# Side-chain replacements in a nanobody against Redoxin

The starting design is a nanobody (VHH) modelled against the loops of Redoxin that carry a tryptophan and an arginine side by side, with further contacts to nearby strand and helix residues. All structures and binding changes here come from computation, not measurement. Residues are numbered sequentially along each chain, not by an antibody scheme.

Target: MSSLFRRNATKASRTPQTSKAPQTPTAPQDRHVTLIRKPGCHLCDDAQAVIEKVCGDLGVPWEKKDITQDPQLHDQYWEQIPVVLVDGEQHTFWRVNEERLRKALTE

Starting design: QLQLVESGGGLVQAGGSLRLSCTASGSIAEMGWFRQGPGKEREFVASIVWSDGSTYYVDSVKGRFTISRDNAKNTLYLQMNSLKSEDTAVYYCAAKSADYYSLDPHWGKGTRVTVSS

Co-folded model of the target and the binder:
């Protein structure tokens, strides 16, 4: 889950930050969300809608990957579809909780 | 850790009914059923969000299967009606833990359902 009041996208930051003073969260443009899905999957459509909303609101880039086009993704994820990765690490599977995703992206 | 024990599988004639149960030994955020038919991949069947009871179904079972839960018994149910031969599969109970909010699914060992025509 991620806070909406943390740092904005890099282009919105107007002041250089010092490395020795406050802790800053990773900028939204440096984060990445991956949806691992397949065609014809209603759970995947629901998850994608949440990702589109949250990533759109926060300026976080995201992509989707179709397991039917990649045998290794299929072997790894077919039992859990849809799967959501944040910065390459599994965040959740099946249904996506909007608040929890926001928190993960702004911390 | 979260343990899942399924029961209720068996042999049933087409058009018949069967009720699956799955008892969990821990805190649940969401539970559901998946199935794997002969020569097929495991596929989603139905799920229920534990806190508010919201339910979700794959299209092929809508109107025939009903997922439900009993919070007091920490138990998930799948009522399967109007069974067809294509419903033949091993049915797996699956869960997201409420404690760690689901980094990995928890799976039961499965219960076999055979629908004879």

The target's Trp94 is surrounded by binder Phe34, Ala94, Lys96, Pro105 and Trp107. Its neighbour Arg95 rests against binder Glu30 and Tyr56, while binder Lys96 hydrogen-bonds to target Thr92 and to the backbone of Phe93 and Arg95. Elsewhere, binder Arg42 forms a salt bridge with target Glu79, and binder Phe44 lies against Leu43 in a target helix. This design serves as the first lead.

1. With histidine in place of binder Pro105, the complex is predicted to form less readily. The proline nestles against target Gln80, Phe93 and Trp94, whereas the histidine variant cannot be placed reliably. A compact, rigid ring probably suits this aromatic surface better than a larger, polar one.

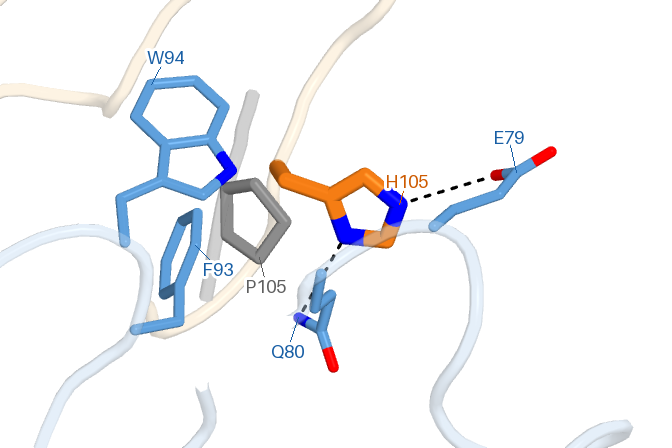
Histidine (orange) in place of binder Pro105 (gray), with target Glu79, Gln80, Phe93 and Trp94 in blue. These views use one predicted model apiece and draw its polar contacts as dashes; the discussion ignores those that don't recur across predictions.

2. Valine in place of binder Tyr56, threonine in place of Lys96 and glutamate in place of Asp104 together give far worse predicted binding than the current lead. No dependable arrangement of the complex emerges. Threonine is probably too short to reproduce the lysine's hydrogen bonds, and valine cannot make the tyrosine's bond to target Arg95, but this round does not separate their effects.

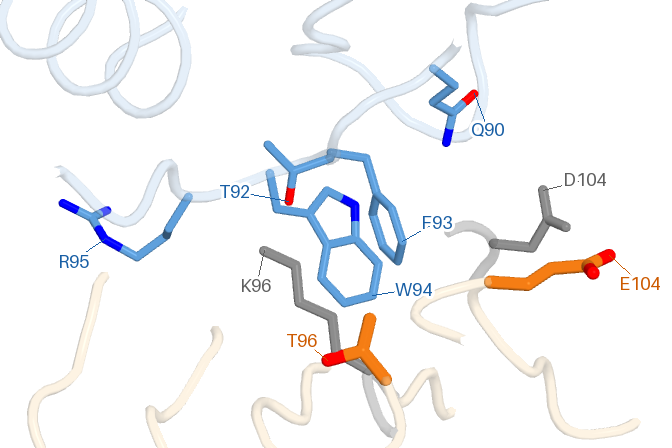
Threonine in place of binder Lys96 and glutamate in place of Asp104, laid onto the earlier pose beside target Gln90, Thr92, Phe93, Trp94 and Arg95.

3. As far as predicted binding goes, isoleucine in place of binder Leu103 is neutral. Both residues hydrogen-bond to target Gln90 through their backbone, which may explain the tolerance. Isoleucine adds packing against Gln90, while binder Lys96 loses its packing against target Trp94. The starting design remains the current lead.

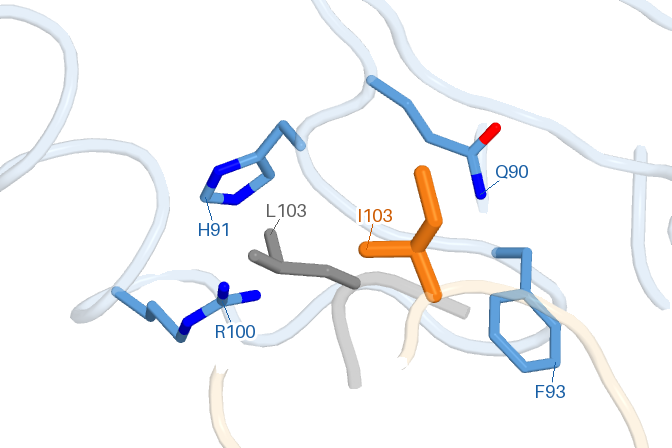
Isoleucine in place of binder Leu103, with target Gln90, His91, Phe93 and Arg100.

4. Should the binder take aspartate in place of Val49, serine in place of Tyr56 and lysine in place of Asp104, the target is expected to be held more tightly. Where Asp104 only grazes the target, Lys104 hydrogen-bonds to target Gln80 and the backbone of Gln76. Ser56 keeps a hydrogen bond to target Arg95 without the tyrosine's packing. Asp49, like the valine, only brushes that arginine, although its charge is complementary. The gain belongs to the set, and all three replacements enter the current lead.

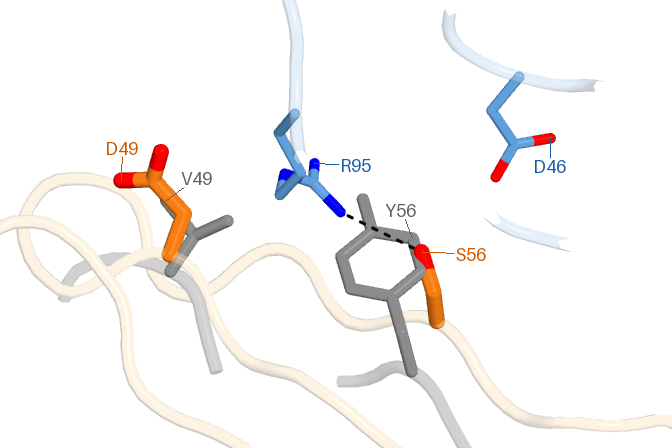
Serine in place of binder Tyr56 and aspartate in place of Val49, with target Asp46 and Arg95.

5. For leucine in place of binder Pro105, binding is expected to fall sharply. Leucine still meets target Gln80, Phe93 and Trp94, and binder Trp107 even gains a hydrogen bond to target Glu79, so the contacts do not explain the loss. Since histidine also fares poorly, proline's restraint on the backbone may be what matters.

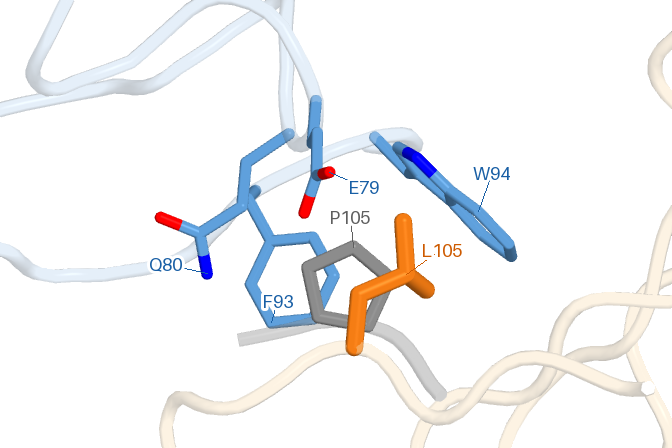
Leucine in place of binder Pro105, with target Glu79, Gln80, Phe93 and Trp94.

6. The binder is modified with serine in place of Thr55, arginine in place of Lys96 and proline in place of Ser102, and its predicted affinity falls steeply. Positions 55 and 102 stay marginal to the interface. Arg96 still leans on target Phe93 but loses the lysine's hydrogen bonds and brings its positive charge near target Arg100. Binder Ser56 also loses its bond to target Arg95. The new arginine is the likeliest cause, though it is not tested alone.

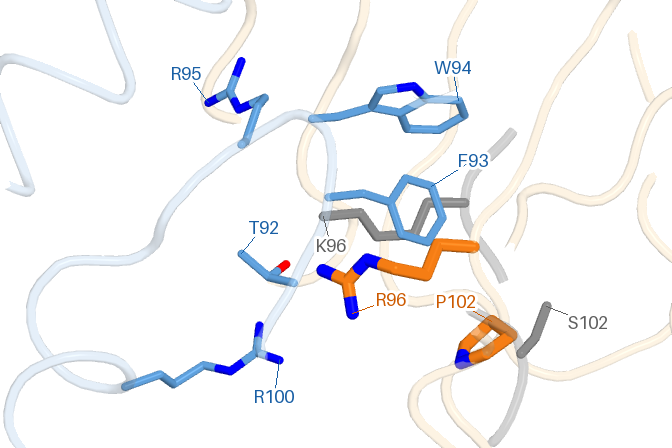
Arginine in place of binder Lys96 and proline in place of Ser102, with target Thr92, Phe93, Trp94, Arg95 and Arg100.

7. With serine in place of binder Ala94, arginine in place of Lys96 and phenylalanine in place of Tyr100, the modelled complex forms far less readily. Ser94 still touches target Trp94, and position 100 makes no lasting contact either way. Arg96 keeps the bonds to target Thr92 and Phe93 but loses the Arg95 backbone bond and the Trp94 packing, and binder Ser56 again releases Arg95. Both rounds containing Arg96 suggest, without proving, that its broad guanidinium group fits poorly where lysine's small amino group sits.

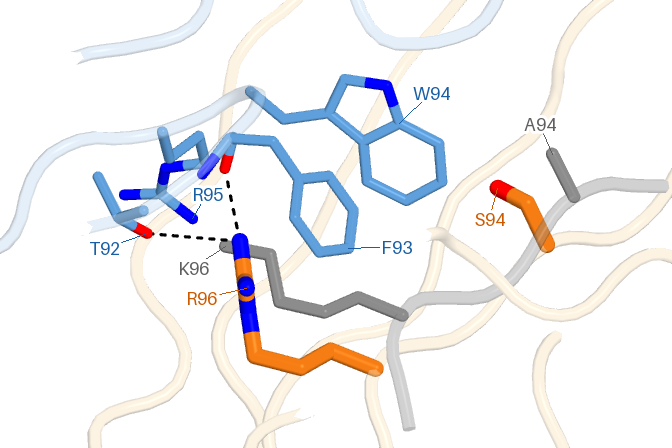
Arginine in place of binder Lys96 and serine in place of Ala94, with target Thr92, Phe93, Trp94 and Arg95.

8. Set against the current lead, glycine in place of binder Ser54 gives equivalent predicted binding. Either residue only skims target Arg95, so the hydroxyl appears to contribute little in this design. Serine stays.

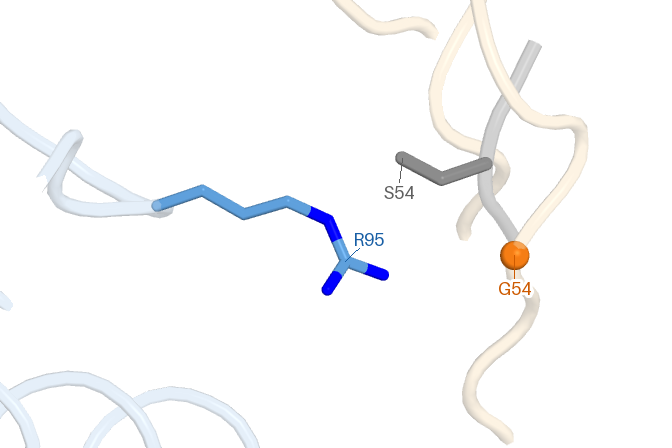
Glycine in place of binder Ser54, with target Arg95.

9. For binding to the target, glutamate in place of binder Tyr100 is predicted to be neutral. Neither side chain holds a steady contact. Binder Glu30 gains a bond to the backbone of target Arg95, and binder Tyr101 settles against target Thr92 and Arg100, but these additions bring no clear advantage. The replacement is not kept.

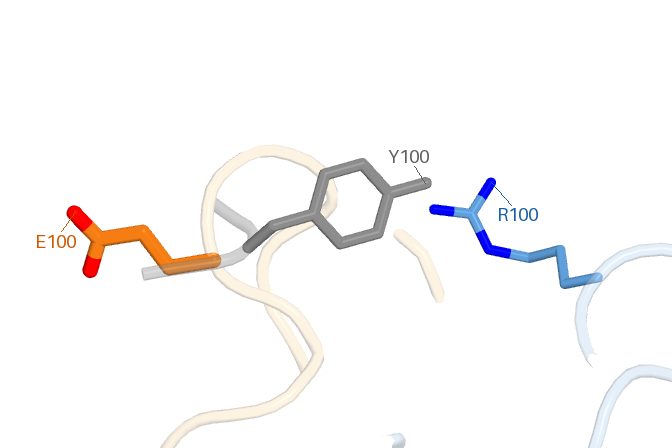
Glutamate in place of binder Tyr100, with target Arg100.

10. Should tryptophan be adopted in place of binder Tyr100, the target is expected to be held about as tightly. The larger ring finds no stable partner either. Tolerance of both an acid and a bulky aromatic suggests a peripheral position, and tyrosine remains.

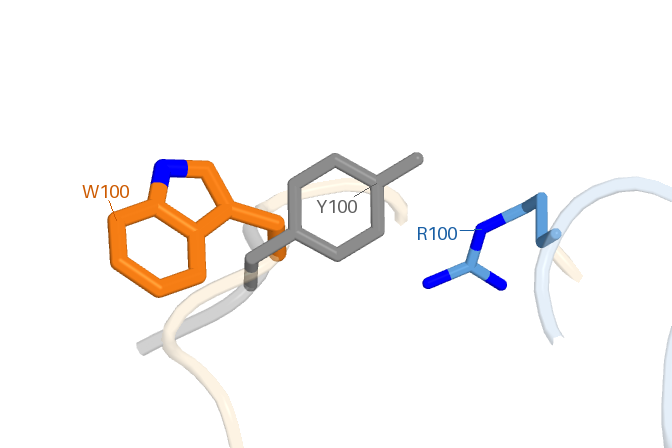
Tryptophan in place of binder Tyr100, with target Arg100.

11. For valine in place of binder Ala94, the model expects binding to fall. Both residues lie against target Trp94. Binder Asp59 and Trp107 gain hydrogen bonds to target His42 and Glu79 respectively, while binder Ser56 loses its bond to target Arg95. The branched side chain may crowd the target's tryptophan and shift the interface.

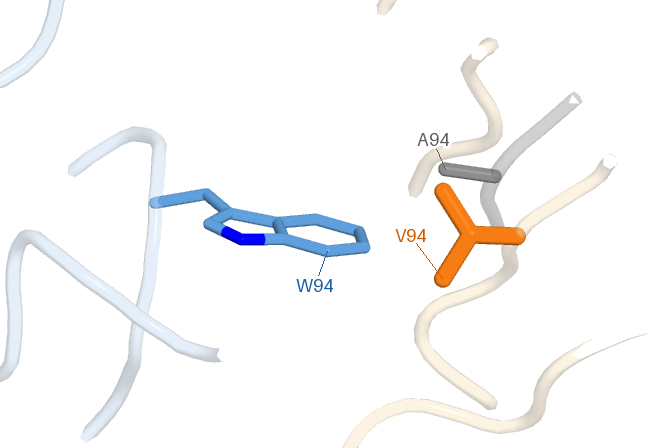
Valine in place of binder Ala94, with target Trp94.

12. The binder receives lysine in place of Glu30, and its computed affinity drops greatly. In the current lead the glutamate lies against target Trp94 and Arg95, whereas the lysine variant has no trustworthy placement. Repulsion between the new positive charge and Arg95 is a plausible reason.

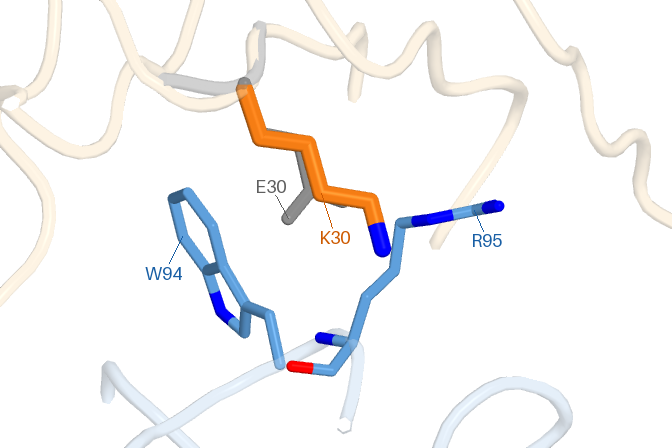
Lysine in place of binder Glu30, laid onto the earlier pose beside target Trp94 and Arg95.

13. With aspartate in place of binder Ser47, the complex is predicted to form more readily. Serine scarcely reaches target Leu43 and Arg95, but aspartate forms a salt bridge with the arginine, the probable source of the gain. Binder Arg42 also picks up packing against target Trp78. Asp47 joins the current lead.

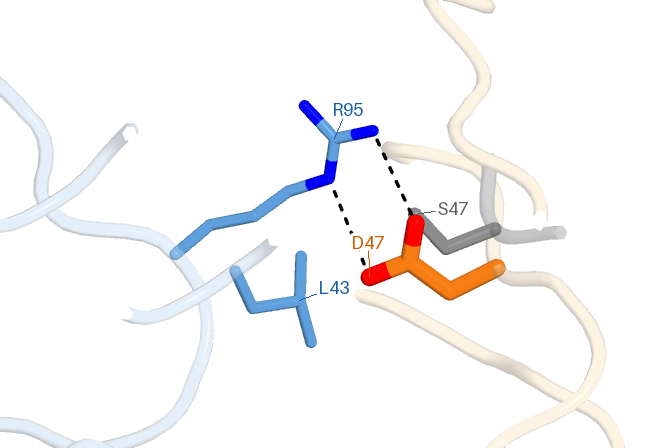
Aspartate in place of binder Ser47, with target Leu43 and Arg95.

14. Compared with the current lead, serine in place of binder Asp47, tyrosine in place of Ser56 and tyrosine in place of Leu103 give far worse predicted binding. Tyr56 hydrogen-bonds to and rests on target Arg95, but that arginine loses its salt bridge and its bonds from binder Ser54. Tyr103 gives up the backbone bonds to target Gln80 and Gln90, and binder Glu30 slips off target Trp94. Undoing the previous round probably accounts for part of the loss.

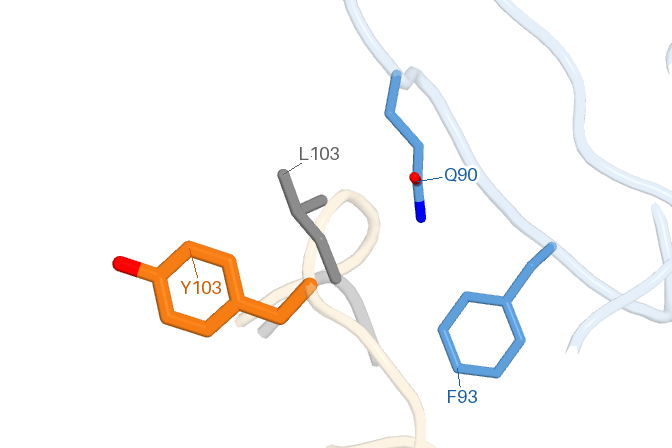
Tyrosine in place of binder Leu103, with target Gln90 and Phe93.

15. As far as modelled binding goes, isoleucine in place of binder Ser56 is beneficial. The serine's hydrogen bond to target Arg95 is exchanged for packing against that arginine and the target's helical His42, Leu43 and Asp46. Filling this space with a branched, nonpolar side chain seems to be worth more than the polar contact. Ile56 is carried forward.

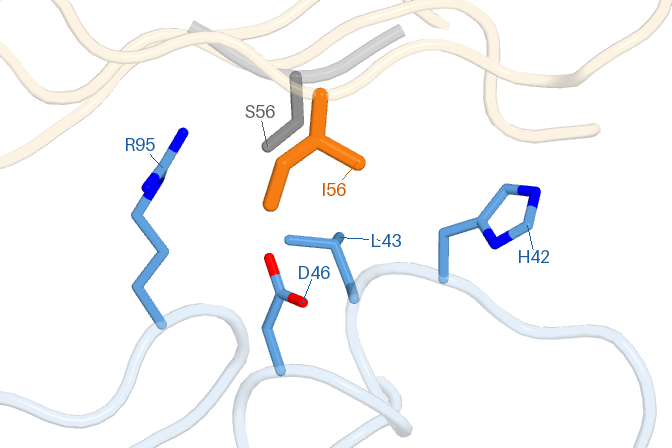
Isoleucine in place of binder Ser56, with target His42, Leu43, Asp46 and Arg95.

16. Should tyrosine alone be adopted in place of binder Leu103, the target is expected to be held more weakly. The backbone bonds to target Gln80 and Gln90 survive, but the packing against Gln90 does not. Binder Ile56 also parts from target Leu43, and binder Tyr100 from target Arg100. Given the earlier tolerance of isoleucine, this site seems to prefer a medium aliphatic side chain to an aromatic ring. Leucine stays.

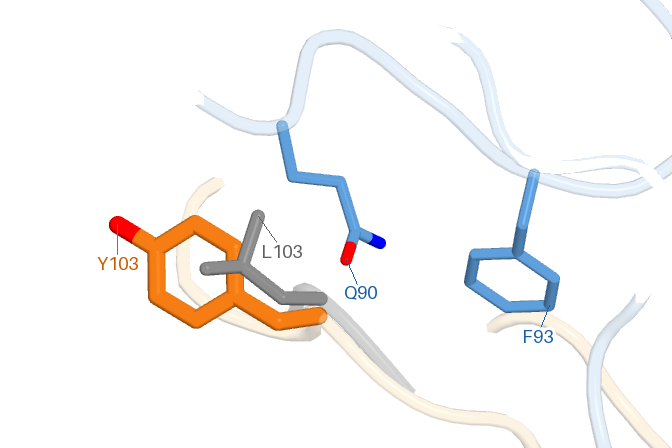
Tyrosine in place of binder Leu103, beside target Gln90 and Phe93.

The best design in the series is that of round 15, which differs from the start by Asp47, Asp49, Ile56 and Lys104. Its predicted binding is far better than the starting design's, and its interface is modelled with confidence.

Final design: QLQLVESGGGLVQAGGSLRLSCTASGSIAEMGWFRQGPGKEREFVADIDWSDGSTIYVDSVKGRFTISRDNAKNTLYLQMNSLKSEDTAVYYCAAKSADYYSLKPHWGKGTRVTVSS

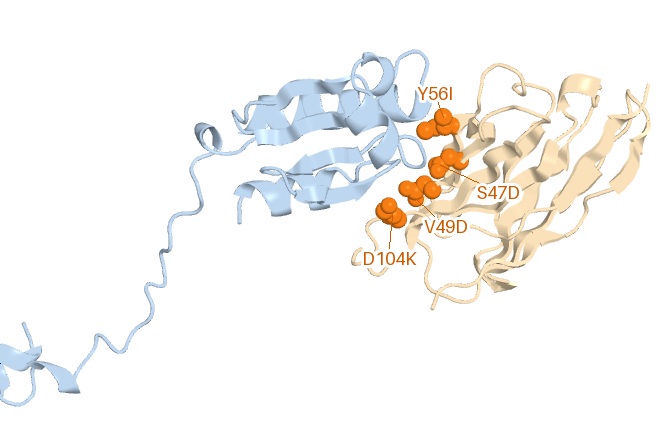
The whole final complex, with the target pale blue, the binder pale orange and the side chains that differ from the start as orange spheres.

The predictions favor a binder that encloses target Trp94 and offers target Arg95 both negative charge and packing. Around Trp94, this means keeping binder Phe34, a small alanine at 94 and proline at 105. Lysine at 96 supplies hydrogen bonds to the target backbone and appears important, although it is only ever replaced alongside other residues. Around Arg95, the favored binder has glutamate at 30, a salt-bridging aspartate at 47 and an isoleucine at 56 that also reaches the neighbouring helix. Binder position 103 bonds through its backbone and suits leucine or isoleucine, while Asp49 and Lys104 are supported only as part of a group. Positions 54 and 100 tolerate the single replacements tried.

The same predictions argue against a positive charge at binder position 30, extra bulk at 94, an aromatic ring at 103 and giving up the proline at 105. They also caution against treating arginine as interchangeable with lysine at 96.